# Mutating a nanobody against a Leptospira thiol-disulfide isomerase

Target, a thiol-disulfide isomerase from Leptospira (possibly a single domain): MIVLDFWATWCEPCAKAVPTINEWKHSVSETDFVFRGINTDTTEPLDKIKKDMIRLNMSYPTLLDKDWKMTDFYKVEGIPCVLVFDRSGKIVYRQYGLEKEDLTGLLIRSHVWAKSDLP

Starting nanobody, numbered sequentially like the target: QVQLQESGGGLVQPGGSLRLSCTASESIRGLYMVGWYRQISGKERELVARIRIETGEIDYSDSVKGRFTITRDNTKNTVYLQMNSLKRGDTAVYYCNAAELEKDVFRFIWGQGTQVTVSS

Structure prediction before any mutation:
């Protein structure tokens, strides 16, 4: 399973989502789930993006989507946006916005996804 | 949801000028950011110019600095792109884009695009 977190340095709601995503990542198996940020800034320098990742205590690496190729391809219509992919590359979950109250539901879903994504 | 409508595209000679307009269906004061992107045929969409509505902070791509100017008129719910000293390489579909904060999500809003053709 792959979890993508679409975010930007200017997006305060994205920053608020990071602690919940960190707790989600910590609560699931690394053999079952891979977590990656997708940064959607277009003109921000890399060093500012890295400083923001440190400031936010982001526990997962981020990929740069400066030309919005991934954002457009997956039809991400806003941020924060979480996408979850199965092993075949199919999107099985899409959520705009993420609050701490969502964590319980995500853990229940993650248990189901890990069981269903077996070869 | 706010809708964006571009206008002002057309055919112009190299060295010429055009002014693009992006009119919002609602007040632009509620938008976080409004800008212009372009898609040159066979290339990916790229930022041209962007304005943060609350602060007036402006970003330009390096390829248009000194030639293009983004401005706004809040009373008309419109953002303008003044394009001067146009080059053949500026030929593209120009899209208006905005970000609107709605219930702790920034929604991306796109116009339909307007064609700009720089040719002699």
């Amino acid at each position: 399973m792959i979890v993508l977190d679409f975010w930007a340095t200017w997006c305060e709601p994205c920053a608020k989502a990071v602690p919940t995503i960190n707790e989600w990542k910590h609560s699931v198996s690394e053999t079952d789930f891979v977590f990656r940020g997708i940064n959607t800034d277009t003109t921000e320098p890399l060093d500012k993006i890295k400083k923001d990742m440190i400031r936010l205590n982001m526990s997962y690496p981020t990929l740069l989507d400066k030309d919005w190729k991934m954002t457009d391809f997956y039809k991400v219509e806003g941020i924060p946006c979480v996408l979850v992919f199965d092993r075949s590359g199919k999107i099985v979950y899409r959520q705009y916005g993420l609050e701490k109250e969502d964590l319980t539901g995500l853990l229940i879903r993650s248990h189901v996804w890990a069981k269903s994504d077996l070869p | 949801q706010v809708q964006l409508q571009e206008s002002g595209g057309g055919l112009v000679q190299p060295g010429g000028s055009l002014r693009l307009s992006c009119t919002a269906s609602e007040s632009i004061r509620g938008l976080y950011m409004v800008g212009w992107y372009r898609q040159i045929s066979g290339k990916e969409r790229e930022l041209v110019a962007r304005i943060r509505i609350e602060t007036g902070e402006i970003d330009y791509s390096d390829s248009v600095k000194g030639r293009f100017t983004i401005t706004r008129d809040n009373t008309k719910n419109t953002v303008y792109l003044q394009m001067n000293s146009l080059k053949r390489g500026d030929t593209a579909v120009y899209y208006c884009n905005a970000a609107e904060l709605e219930k702790d999500v920034f929604r991306f809003i796109w116009g339909q695009g307007t064609q700009v053709t720089v040719s002699s």

All structures and binding outcomes here are computed predictions, untested by experiment.

## The CDR loops near Trp10 and Pro13

The Arg52Met, Ala99Ile variant is predicted to bind about as strongly as the starting design. Binder Arg52 only grazes target Trp10, and methionine makes no steady contact. Ile99 reaches that ring better than alanine, but binder Met33 loses it. The changes may offset each other, and neither is kept.

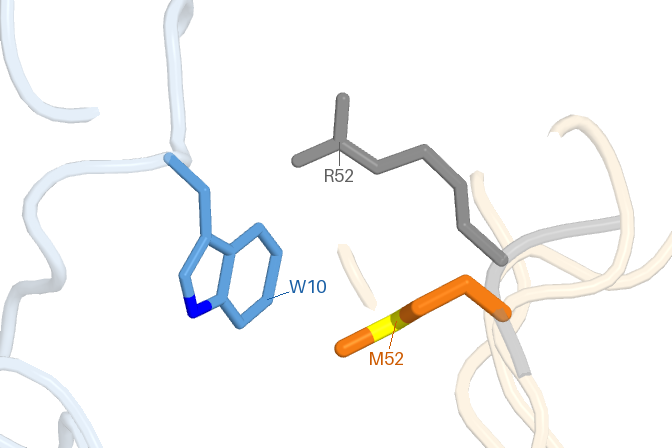
Arg52Met near target Trp10, with the old side chain gray, the new one orange and target residues blue. Throughout, dashed lines are the polar contacts of just the one model drawn; only those that persist from model to model count as bonds in the text.

The predicted binding of the Tyr32His, Phe108Leu variant falls far short of the starting design's. Binder Tyr32 originally rests on target Trp10, while Phe108 lies against target Trp68, Glu77, Gly78 and Ile79. With both replaced, the nanobody cannot be placed reliably, and the pair is dropped.

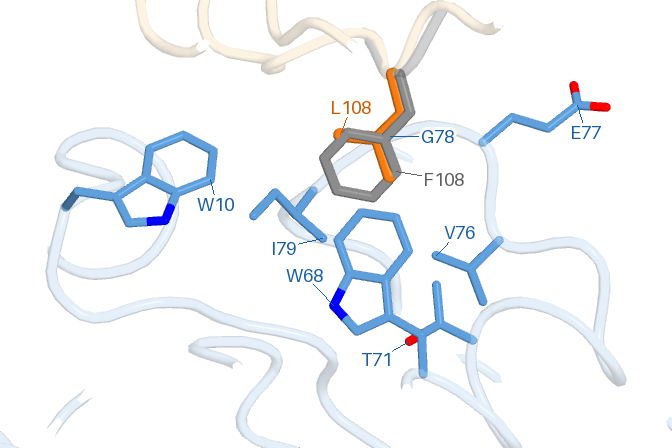
Phe108Leu amid target Trp10, Trp68 and Val76 to Ile79.

With Arg50Ser and Phe108Ile, the modelled association seems to deteriorate sharply. Binder Arg50 only brushes target Thr42 and Thr43 beforehand, and afterward no dependable complex emerges. Both pairs that fail to dock remove the Phe108 ring, which casts suspicion on that change without isolating it. This pair is discarded too.

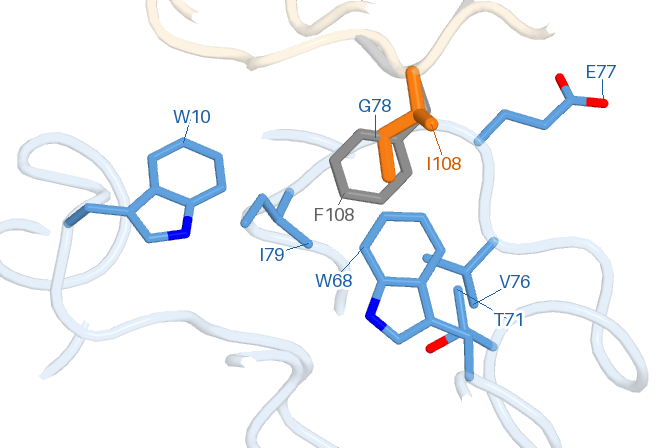
Phe108Ile amid target Trp10, Trp68 and Val76 to Ile79.

Tyr32Leu counts as a loss for predicted binding. Leucine still meets target Trp10, so a flat aromatic ring presumably suits the indole better than a branched chain does. Tyrosine stays.

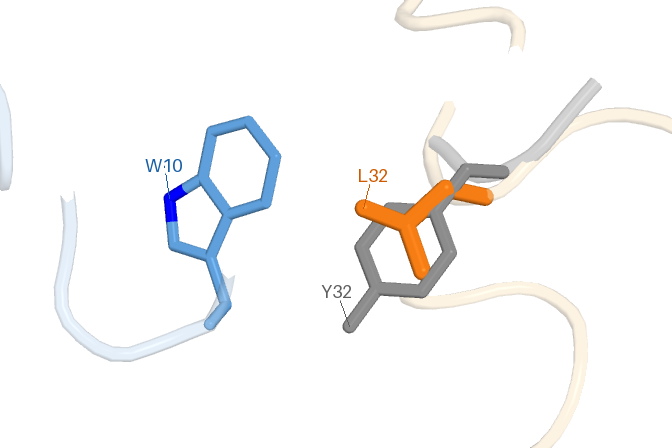
Tyr32Leu beside target Trp10.

The Leu101Ile variant is predicted to bind less strongly than the starting design. Both side chains only skim target Pro13, so the contacts do not explain the loss. Leucine stays.

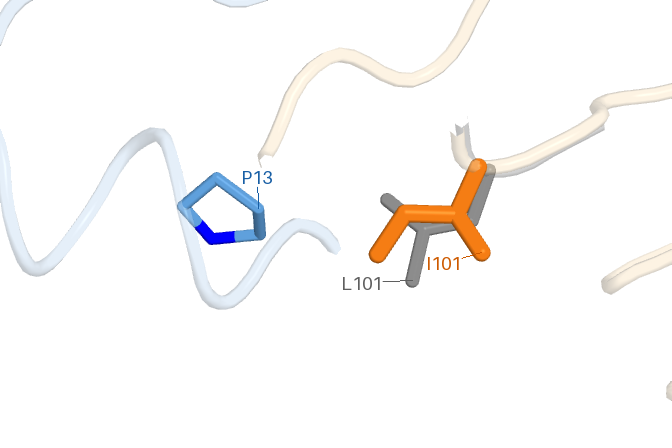
Leu101Ile beside target Pro13.

## CDR2, CDR3 and the Thr42–Thr43 loop

In predicted binding, the Asp59Tyr, Ala99Ile, Asp104Glu variant outperforms the starting design. Tyr59 settles against target Thr43, which aspartate scarcely reached, and Ile99 covers target Trp10. Binder Asp104 sat on target Pro13, near the like charge of target Glu99; glutamate lightly touches target Pro13, Lys16, Ile79 and Pro80. Binder Phe108 also gains target Thr71. Fuller packing and less repulsion could both help, though the credit cannot be divided. This becomes the best design so far.

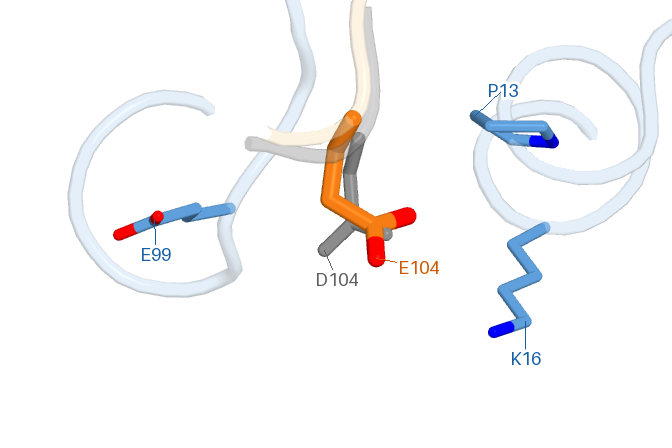
Asp104Glu near target Pro13, Lys16 and Glu99.

With Arg50Gln added, the modelled association seems to improve again, and the mutation is carried forward. In this background binder Arg50 hydrogen-bonds to target Thr42 and Thr43, whereas glutamine barely reaches them. The contacts do not account for the gain, although a neutral side chain may cost less to shield from water.

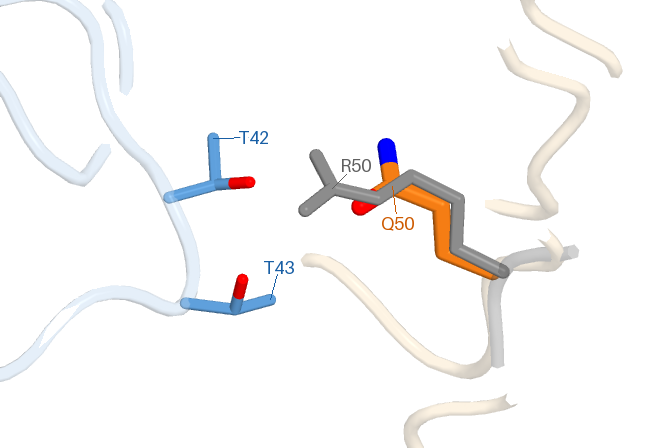
Arg50Gln beside target Thr42 and Thr43.

## CDR3 between Trp10 and Trp68

Phe108Leu on its own is a setback for predicted binding and is not kept. Leucine retains target Trp68 and the backbone hydrogen bond to target Glu77, but gives up target Thr71, Gly78 and Ile79. Binder Asn97 gains target Trp68, while Met33 loses target Trp10. Leucine appears too small to span the surface that the ring covers.

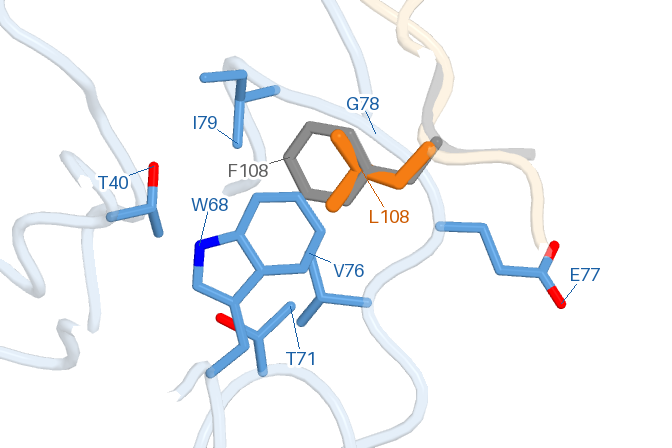
Phe108Leu among target Trp68, Thr71 and Val76 to Ile79.

The Phe108Gly variant is expected to bind far less strongly than the best design so far. Removing the side chain leaves no credible docked arrangement. Glycine offers nothing to pack and may loosen the backbone that pairs with target Glu77, so phenylalanine stays.

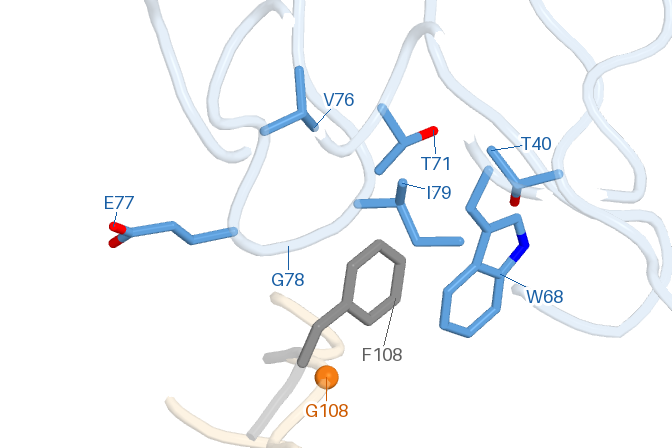
Phe108Gly among target Trp68, Thr71 and Val76 to Ile79.

The Tyr32Ser, Ile99Trp variant is predicted to underperform the best design so far. Ser32 still touches target Trp10, which binder Arg52 now joins, and Trp99 spreads from Trp10 to target Trp68, Gly78 and Ile79. However, binder Phe108 loses Gly78 and Ile79, and binder Glu44 loses target Lys69. Tryptophan may crowd Phe108, or losing the Tyr32 ring may be the cost. Both mutations are dropped.

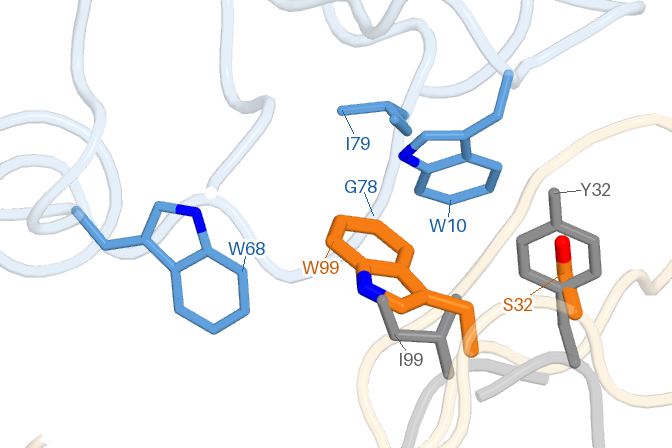
Ile99Trp and Tyr32Ser with target Trp10, Trp68, Gly78 and Ile79.

With Phe106Val, the modelled association seems to weaken greatly. Binder Phe106 lies across target Trp10, Cys11 and Pro13. Valine keeps Trp10 and the backbone hydrogen bond to target Ile79, whose surface it also meets, but loses Cys11 and Pro13. Binder Glu104, which rests on Pro13 in the best design so far, loses it too. The ring's reach appears essential, and it is retained.

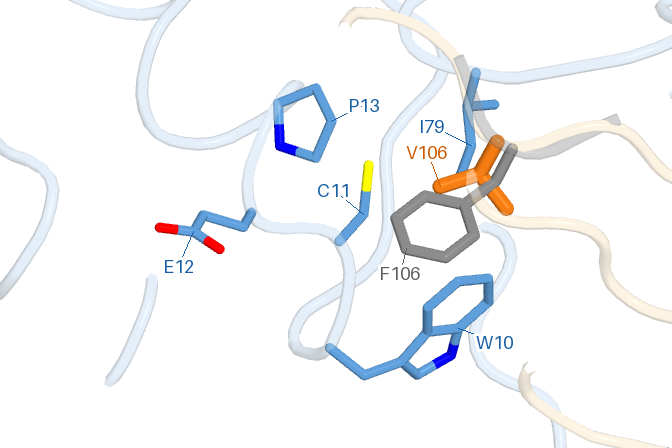
Phe106Val beside target Trp10 to Pro13 and Ile79.

Asn97Phe is roughly neutral for predicted binding. Phenylalanine leans on target Trp68, which asparagine only grazes, but binder Met33 slips off target Trp10. One contact may simply replace another, and Asn97 stays.

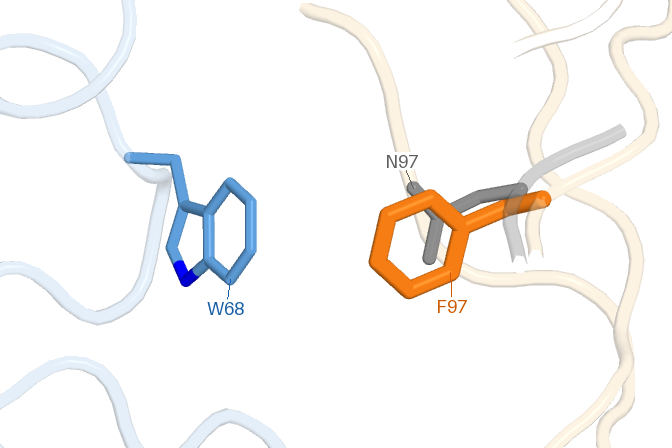
Asn97Phe beside target Trp68.

## CDR3 along Glu77, Ile79 and Tyr96

The Met33Gln, Arg107Trp variant is predicted to bind more strongly and becomes the best design so far. Gln33 gives up methionine's contact with target Trp10. Binder Arg107 only brushes target Glu77, Gly78 and Tyr96 in this background, whereas tryptophan lies against Glu77 and Tyr96. Its broad ring is a plausible source of the gain, though neither mutation is tested alone.

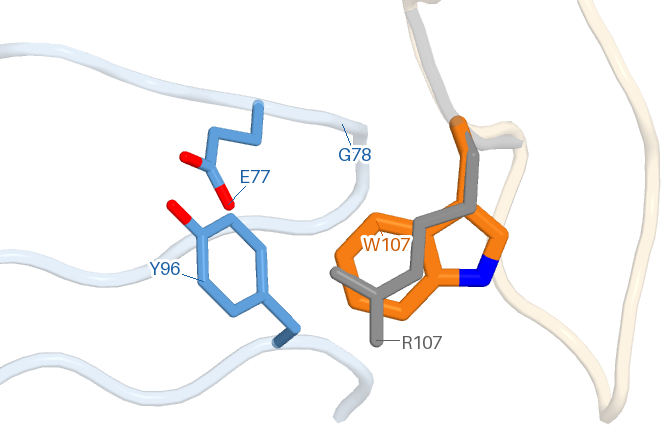
Arg107Trp beside target Glu77, Gly78 and Tyr96.

The computed binding of the Tyr59Leu, Glu104Asp, Phe108Met variant trails that of the best design so far. Leu59 keeps target Thr43 and Asp104 keeps target Pro13, but the aspartate again sits near the negative charge of target Glu99. Met108 holds target Trp68, Ile79 and the backbone bond to Glu77, yet covers less than phenylalanine. A hydrogen bond from binder Gln50 to target Thr42, present before these mutations, also disappears. Any of these changes could contribute, and none is kept.

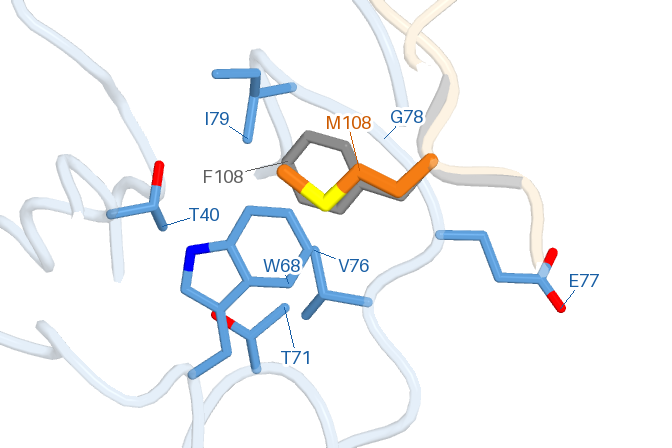
Phe108Met among target Trp68, Thr71 and Val76 to Ile79.

With Ile99Gly, Val105Leu and Phe108Arg, the modelled association seems to deteriorate severely. Gly99 abandons target Trp10, and Leu105 keeps target Tyr96 while trading Gly78 for Pro80. Arg108 forms a salt bridge with target Asp72 and a hydrogen bond to the target's Val76 backbone, but loses Gly78 and Ile79. Binder Tyr37 and Asn97 gain target Trp68, and Trp107 gains target Gly78. These additions apparently cannot repay the lost hydrophobic packing, and the set is discarded.

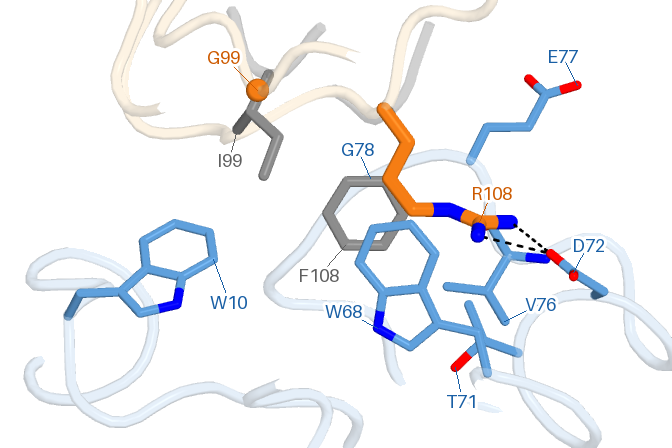
Phe108Arg and Ile99Gly with target Trp10, Trp68, Asp72 and Val76 to Gly78.

Phe106Tyr makes little difference to predicted binding. Tyrosine preserves the contacts with target Trp10, Cys11 and Pro13 and the backbone bond to Ile79. The ring seems to do the work, with no evident benefit from the hydroxyl, so phenylalanine stays.

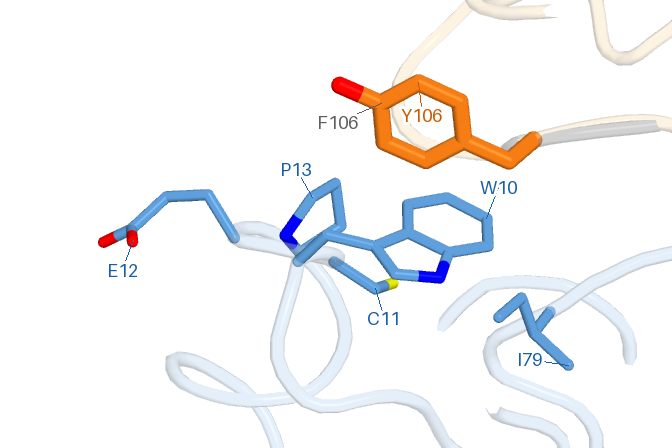
Phe106Tyr beside target Trp10 to Pro13 and Ile79.

## The interface as a whole

The best design overall carries Met33Gln, Arg50Gln, Asp59Tyr, Ala99Ile, Asp104Glu and Arg107Trp. It is predicted to bind far better than the starting nanobody, with a confidently modelled interface.

Final sequence: QVQLQESGGGLVQPGGSLRLSCTASESIRGLYQVGWYRQISGKERELVAQIRIETGEIYYSDSVKGRFTITRDNTKNTVYLQMNSLKRGDTAVYYCNAIELEKEVFWFIWGQGTQVTVSS

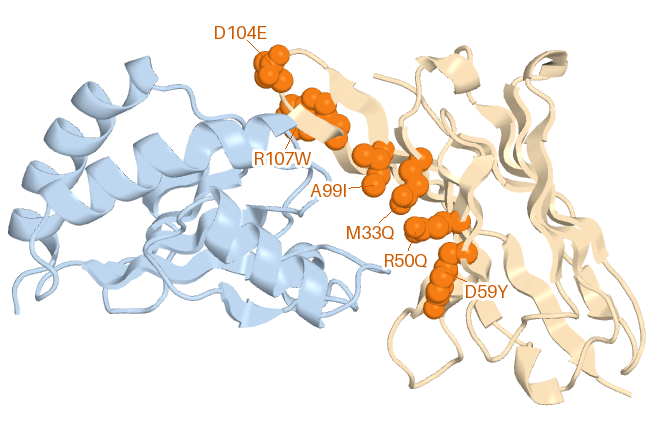
The final complex, with the target pale blue, the binder pale orange and the side chains changed from the start as orange spheres.

The predictions favor aromatic side chains on a CDR3 that forms backbone hydrogen bonds with target Glu77 and Ile79. Binder position 108 needs phenylalanine to span target Trp68, Thr71 and Glu77 to Ile79. Position 106 takes phenylalanine or tyrosine over target Trp10, Cys11 and Pro13, and position 32 prefers tyrosine against Trp10.

Around this core, the favored design places Ile99 on target Trp10, Val105 and Trp107 on target Tyr96, Tyr59 on target Thr43 and Glu104 on target Pro13, although these choices are not tested singly. Glutamine is preferred to arginine at position 50. The framework adds Trp110 against target Trp68, Glu44 against target Lys69 and a salt bridge from Arg45 to target Asp72.

The models argue against giving up the rings at binder positions 32, 106 and 108 or swapping Leu101 for isoleucine. More tentatively, they disfavor a bulky residue at 99 that crowds Phe108, and an aspartate at 104 close to target Glu99.